# A helical minibinder against YabA

The target is YabA, an initiation control protein from *Streptococcus* that helps regulate the start of DNA replication.

Target sequence: MTNKELLQAFDGFSEELLTVLGTSERLKKQVQTVLEENARLRLENRQLQELLAQRQAPAVEKNTHNTGKEHLEQLYNEGFHVCNDFYGQSRGSREDCLICMELLYRDDR

The site runs along its N-terminal helix, where exposed leucines and phenylalanines are flanked by polar side chains. The binder has 64 residues and meets it with two helices and their connecting loop.

Starting binder: SPVSSLSRAEKIILALRIHARGAVEAIELVLAANDGDEEGDRLRRRAYRIMRESKAEAVRILLA

Folding the sequences together gives this model.
Amino acid sequence: MTNKELLQAFDGFSEELLTVLGTSERLKKQVQTVLEENARLRLENRQLQELLAQRQAPAVEKNTHNTGKEHLEQLYNEGFHVCNDFYGQSRGSREDCLICMELLYRDDR
Amino acid sequence: SPVSSLSRAEKIILALRIHARGAVEAIELVLAANDGDEEGDRLRRRAYRIMRESKAEAVRILLA
């Protein structure tokens, strides 16, 4: 095998690696986008159901504040990941995700 | 030992391992990158730079 033949074969291998890299990136973005939209729609649905319940029964007025961290904590309690890798994905078995919990409850003072 | 003292087979195996290792690192960086922020853009650029650099290093070893 000549050096020219070897470099040509290696270039083919390198192009396959680049293809896998690109496919991995595109797949992650597609999945993450779908899961985020699904999570957003489920949260909106619950908020609308709460509003409908308020109109059917006199509601005691509550003053609630959602900060960014409190919003993420709410998503996690609803059964979704909030970590960067799986943001918006359902946790399925409802087991705790150590990555999410580190992000939510890390003491960063 | 120096790369120039490796057999041709050893150079080929080393080059394959270097490029494959760079690819795994690059894939992990793109999987960690968030859309729409500057840090995510830097991670993606770094991933493709690692791919180019690991290929270049592997080629240099093949020809050593």

All structures here are computer models, and all binding effects are predicted from them rather than measured. Each mutant is built on and compared with the incumbent, the best design so far. Replacements are always in the binder.

## 1. Ile12→Asp + Leu31→His

In the first helix, Ile12 rests on the target's Leu6, while Leu31 meets target Ser24 and Lys28. With both replacements, the binder is predicted to grip about as well as before, and the incumbent stays. Asp12 only grazes Leu6, but His31 hydrogen-bonds to Ser24, so a loss and a gain may cancel.

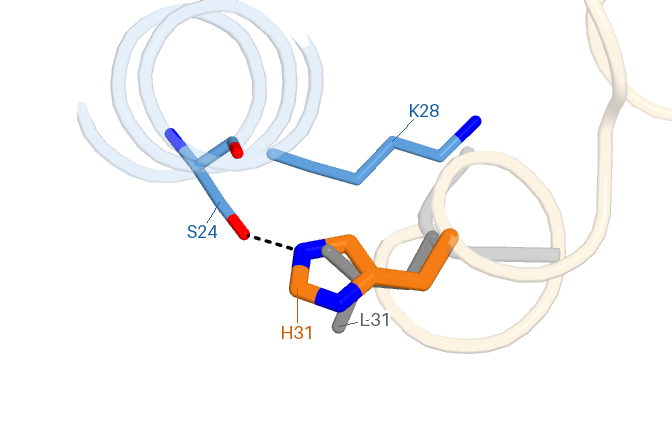
Leu31→His beside target Ser24 and Lys28, with the old side chain gray, the new one orange and target residues blue. These views use one predicted model apiece and draw its polar contacts as dashes; some don't hold up in repeat predictions, and the text doesn't count them.

## 2. Ala15→Met + Ala23→Glu

These first-helix alanines face the target, Ala15 brushing its Phe10 and Ala23 lying against its Leu17. Following the replacements, the complex is predicted to be far less stable. No reliable pose emerges. Crowding, or a charge against leucine, could be responsible.

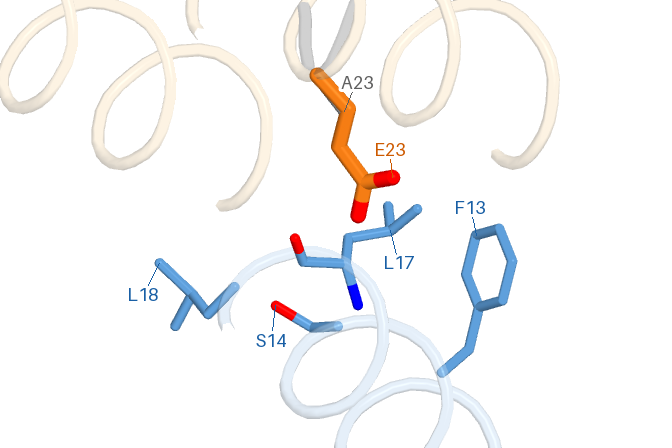
Ala23→Glu, laid onto the earlier pose, near target Phe13, Ser14, Leu17 and Leu18.

## 3. Leu16→Met + Leu62→Ile

Leu16 touches the target's Phe10 and Phe13, and Leu62, in the second helix, its Leu7 and Phe10. The pair appears favorable to predicted binding, and this mutant becomes the incumbent. Both positions keep their partners, and binder Ile27 gains contact with target Ser24. The reshaped nonpolar side chains may fit better, though neither can be credited alone.

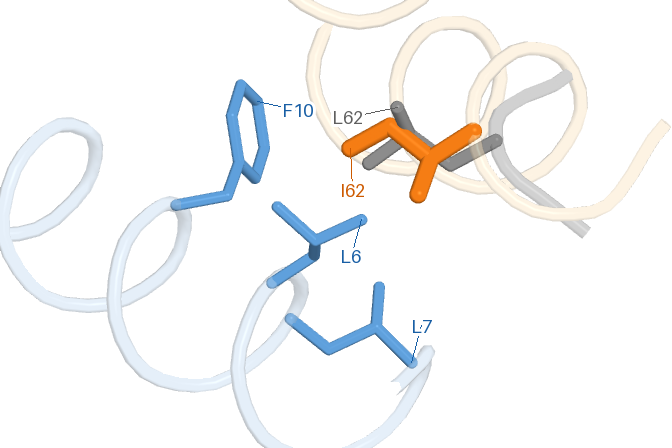
Leu62→Ile beside target Leu6, Leu7 and Phe10.

## 4. Leu63→Ala

Leu63, near the binder's C-terminus, contacts the target's Asn3 and Leu7. With alanine in place, predicted binding is about the same, and the incumbent stays. Ala63 makes no lasting contact, and other contacts shift in both directions, suggesting that this leucine contributes little.

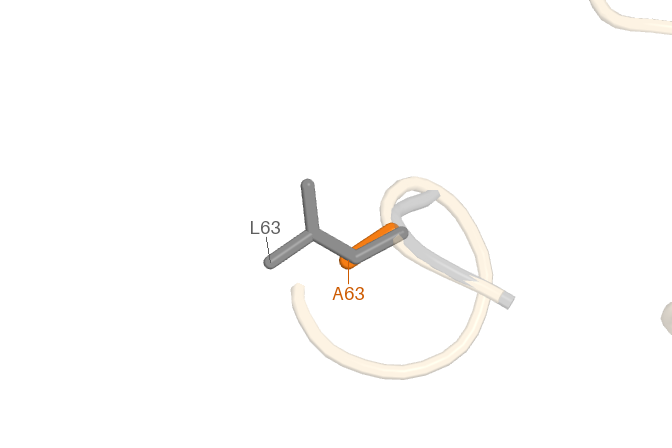
Leu63→Ala, with the old binder laid onto the new pose and no target residue near enough to draw.

## 5. Ala58→Gly + Val59→Glu

In the second helix, both residues touch the target's Phe10, and Val59 also reaches its Leu7. With these replacements, the binder is predicted to grip better, and both are carried forward. Gly58 scarcely meets Phe10, while Glu59 keeps both partners, presumably through its methylene groups. Binder Ile12 and Ala15 now pack against Phe10, so the helices may settle more closely around that ring.

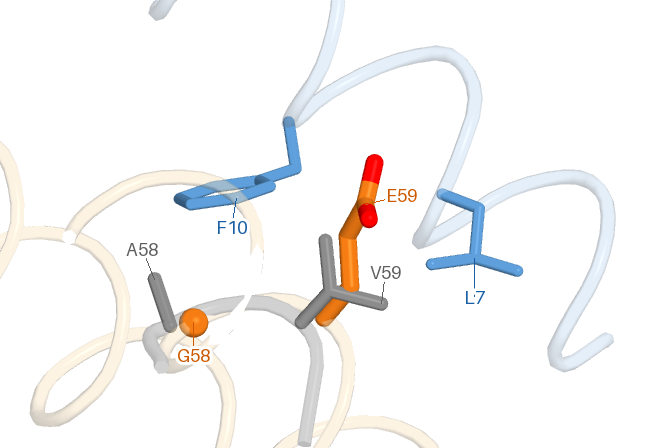
Val59→Glu and Ala58→Gly beside target Leu7 and Phe10.

## 6. Leu63→Ala

In the new incumbent, Leu63 still contacts the target's Asn3 and Leu7. Following its replacement, the modelled complex is about equally stable, and leucine is retained. Ala63 merely skims Asn3, again suggesting that this edge contact is dispensable.

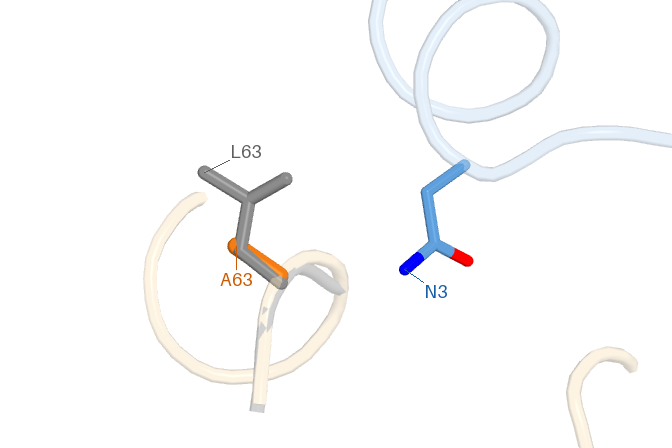
Leu63→Ala near target Asn3, with the old binder laid onto the new pose.

## 7. Ala26→Leu + Glu59→Asp

Ala26 sits against the target's Leu21, and Glu59 against its Leu7 and Phe10. Together the replacements seem highly unfavorable to predicted binding. The mutant finds no convincing pose. Leucine may be too bulky, or the shorter aspartate may bring its charge too near the nonpolar patch.

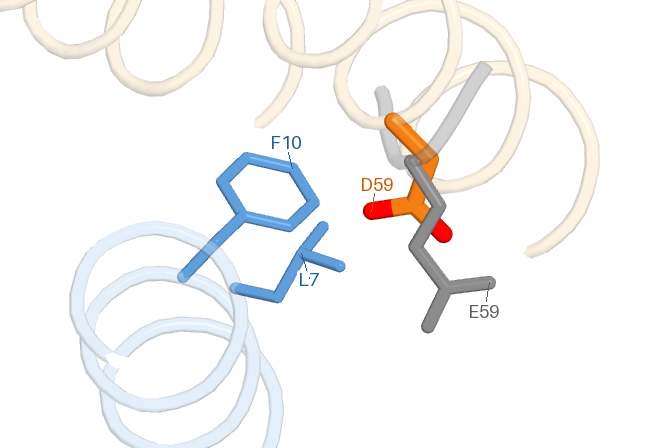
Glu59→Asp beside target Leu7 and Phe10.

## 8. Met16→Phe + Ala26→Tyr

Met16 contacts the target's Phe10 and Phe13, and Ala26 its Leu21. With two aromatics in place, predicted binding is much weaker. Both keep those partners, and Tyr26 adds a hydrogen bond to target Glu25, but binder Ile12 and Ala15 leave Phe10. Added bulk may displace the first helix, and position 26 is suspect because mutant 7 also enlarges it.

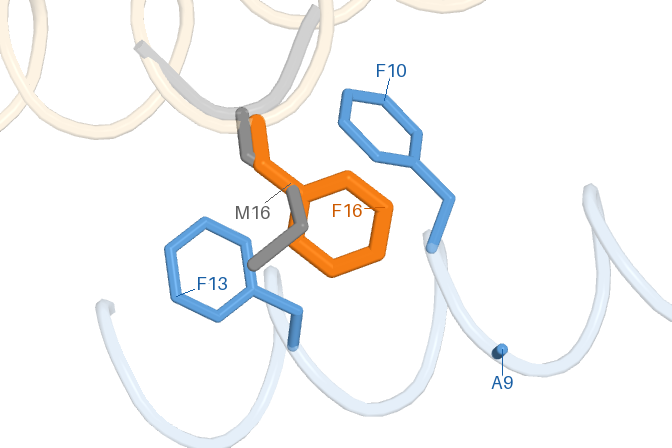
Met16→Phe near target Ala9, Phe10 and Phe13, with the old binder laid onto the new pose.

## 9. Ile27→Lys + Glu59→Leu

Ile27 covers the target's Leu21 and Ser24, while Glu59 spans its Leu7 and Phe10. With these replacements, the binder is expected to grip far worse. Lys27 hardly reaches either partner, and Leu59 retains only Phe10. Lost packing on the two target leucines is a plausible cause.

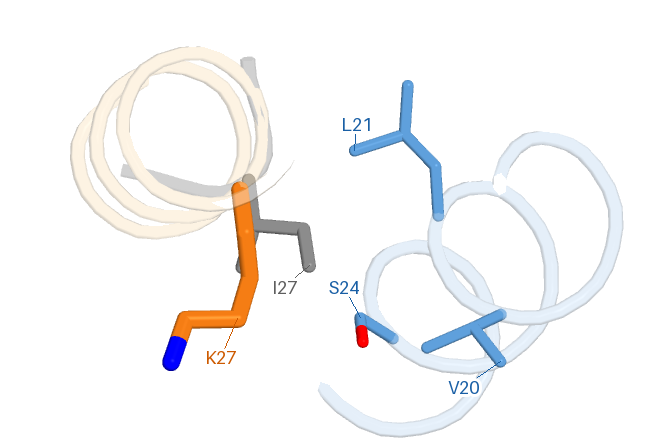
Ile27→Lys beside target Val20, Leu21 and Ser24.

## 10. His19→Leu + Ala20→Trp

His19 lies on the target's Phe10, Ser14 and Leu17, hydrogen-bonding to the serine; Ala20 just brushes its Phe13 and Leu17. Following the replacements, predicted stability is about equal, and the incumbent stays. Leu19 loses the hydrogen bond but adds Phe13, and Trp20 rests on Leu17. Nonpolar contact may compensate for the bond.

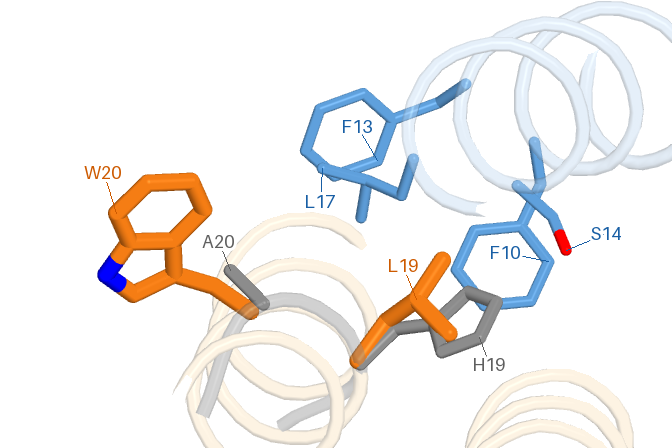
His19→Leu and Ala20→Trp beside target Phe10, Phe13, Ser14 and Leu17.

## 11. Asp35→His

Asp35, in the loop, rests against the target's Lys29. Histidine here appears favorable to predicted binding and joins the incumbent. It keeps Lys29 and makes a backbone hydrogen bond to target Gln32, while binder Asn34 now bonds to target Lys28. The loop may seat better, although the Gln32 bond also appears in mutants 4 and 10 without a net gain.

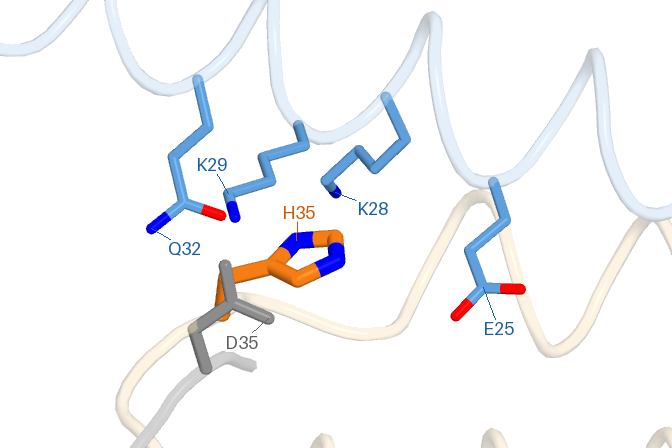
Asp35→His beside target Glu25, Lys28, Lys29 and Gln32.

## 12. Asn34→Tyr + Gly58→Tyr

Asn34 hydrogen-bonds to the target's Lys28, and Gly58 barely meets its Phe10. With both tyrosines in place, predicted binding is weaker. Tyr34 turns to target Gln32 and Glu36, and Tyr58 reaches target Phe10, Phe13 and Ser14, each forming a hydrogen bond. However, binder Arg8 and Ala15 lose contacts, so Tyr58 may be wedging the first helix away.

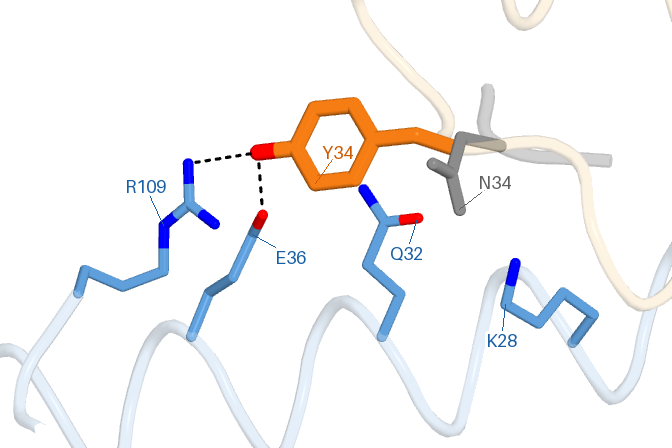
Asn34→Tyr near target Lys28, Gln32, Glu36 and Arg109.

## 13. Ala15→Gln

Ala15 lies against the target's Phe10. With glutamine there, the binder is predicted to grip far worse. Gln15 still touches the ring, and the contacts alone do not explain the drop. A likely reading, consistent with mutant 2, is that this spot has room only for a small side chain.

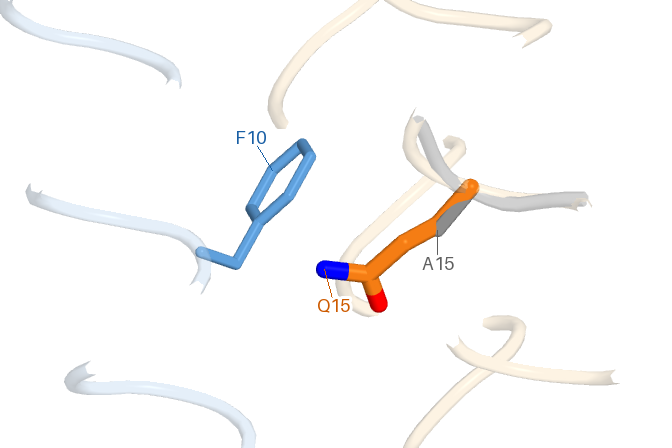
Ala15→Gln beside target Phe10, with the old binder laid onto the new pose.

## 14. Ala15→Tyr + Lys55→Ile

Ala15 touches the target's Phe10; Lys55, in the second helix, forms a salt bridge with its Asp11 and contacts its Ser14. Following the replacements, the modelled complex is much less stable. Tyr15 hydrogen-bonds to Ser14, while binder His19 loses its packing on Phe10 and Ser14. Ile55 reaches target Leu18 but forfeits the salt bridge. Crowding at 15 could suffice, leaving the bridge's value uncertain.

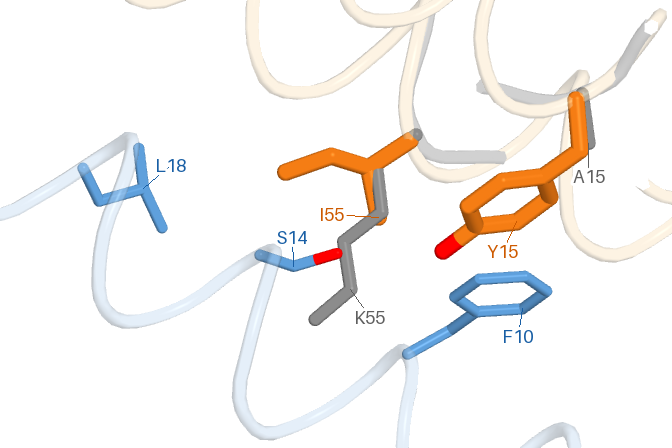
Lys55→Ile and Ala15→Tyr near target Phe10, Ser14 and Leu18, with the old binder laid onto the new pose.

## 15. Asn34→Asp + Ile62→Leu

Asn34 bonds to the target's Lys28, and Ile62 contacts its Leu7 and Phe10. The pair seems inconsequential for predicted binding and is not kept. Asp34 makes a salt bridge with Lys28, and Leu62 holds the same partners as isoleucine. Both positions probably accept close relatives.

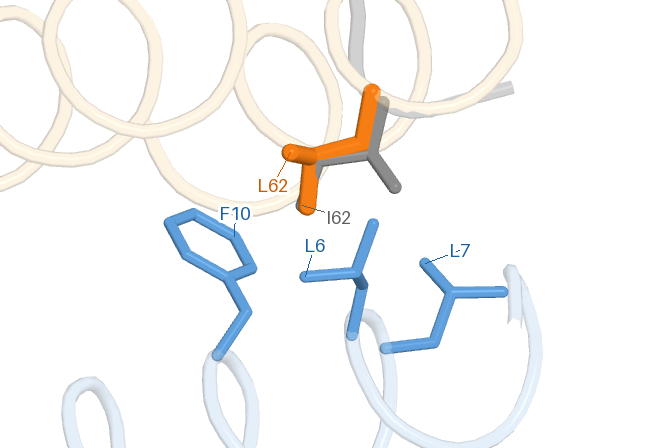
Ile62→Leu beside target Leu6, Leu7 and Phe10.

## 16. Arg8→Leu + Leu31→His

Arg8 hydrogen-bonds to the backbone of the target's Met1 and touches its Thr2 and Leu6. Leu31 bonds through its backbone to target Lys28. With both replacements in place, predicted binding is weaker. Leu8 keeps only Leu6; His31 adds a bond to target Ser24, but binder Asn34 releases Lys28. Contacts loosen at both ends of the site, and the cause cannot be assigned to one replacement.

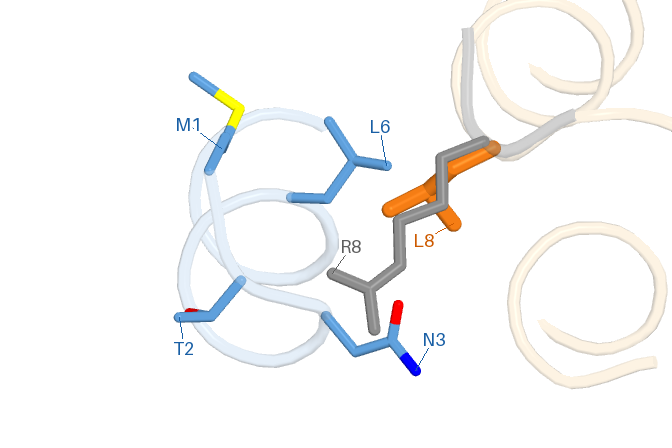
Arg8→Leu beside target Met1, Thr2, Asn3 and Leu6.

## 17. Leu31→Phe

Leu31 engages the target's Lys28 through its backbone. With phenylalanine, the predicted grip is about the same, and the incumbent stays. Phe31 keeps that bond and adds contact with target Ser24. A backbone interaction probably depends little on the side chain.

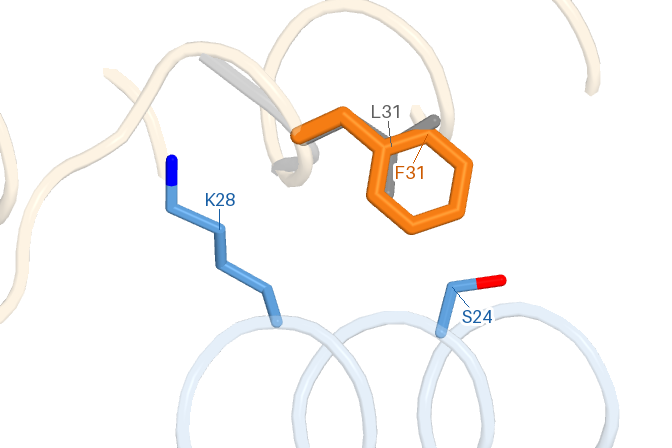
Leu31→Phe beside target Ser24 and Lys28.

## 18. Arg8→Asp + Met16→Glu

Arg8 contacts the target's Met1, Thr2 and Leu6, and Met16 its Phe13. Following the replacements, the complex is predicted to be about equally stable, so neither is kept. Asp8 retains only Leu6, while Glu16 lies along target Phe10 and Phe13, perhaps packing much as methionine does. The Met1 bond appears dispensable, so its loss alone is unlikely to explain mutant 16.

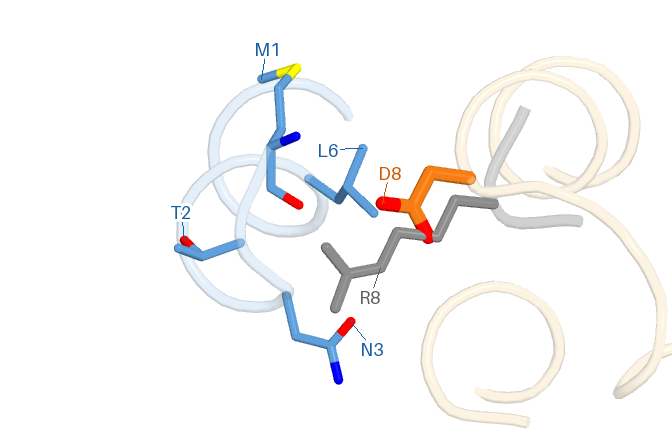
Arg8→Asp beside target Met1, Thr2, Asn3 and Leu6.

## 19. Val30→Tyr + Tyr48→Arg

Val30 touches the target's Leu21, Ser24 and Glu25. Tyr48, in the second helix, covers its Leu18 and Leu21 and hydrogen-bonds to Glu25. The pair seems unfavorable to predicted binding. Tyr30 loses Ser24, and Arg48 makes no persistent contact despite the nearby glutamate. Removing the ring from the leucines is a likely cost.

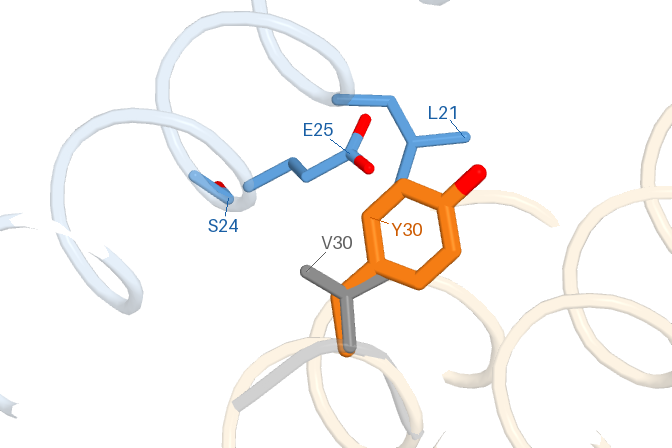
Val30→Tyr beside target Leu21, Ser24 and Glu25.

## What the target wants

The best design is mutant 11, carrying Leu16→Met + Asp35→His + Ala58→Gly + Val59→Glu + Leu62→Ile. Its interface is modelled with confidence, and it is predicted to bind far better than the starting design.

Final binder: SPVSSLSRAEKIILAMRIHARGAVEAIELVLAANHGDEEGDRLRRRAYRIMRESKAEGERIILA

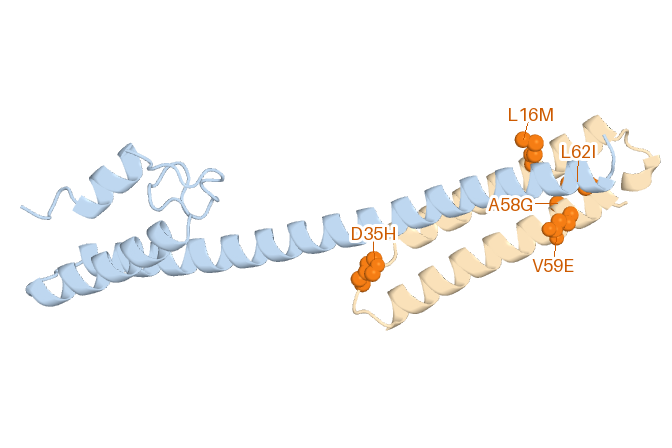
The final complex, with the target pale blue, the binder pale orange and side chains that differ from the start as orange spheres.

The predictions favor a close fit along the target's nonpolar stripe. Around its Leu7, Phe10 and Phe13, the binder does best with small residues at 15 and 58, flexible methionine at 16, glutamate at 59, and isoleucine or leucine at 62. Its Leu17, Leu18 and Leu21 are covered by binder His19, Ala23, Ala26, Ile27, Val30, Tyr48 and Met51, a mostly nonpolar set.

At the polar margins, the favored design pairs binder Lys55 with target Asp11, Tyr48 with target Glu25, and the loop's Asn34 and His35 with target Lys28, Lys29 and Gln32. Binder positions 31 and 63 tolerate the single replacements tried.

The clearest thing to avoid is enlarging Ala15. Bulk at 26 or 58, charge at 23 or 27, and loss of Tyr48 are also disfavored, though only paired replacements test them. In these models, extra hydrogen bonds do not rescue a side chain that appears to crowd the interface.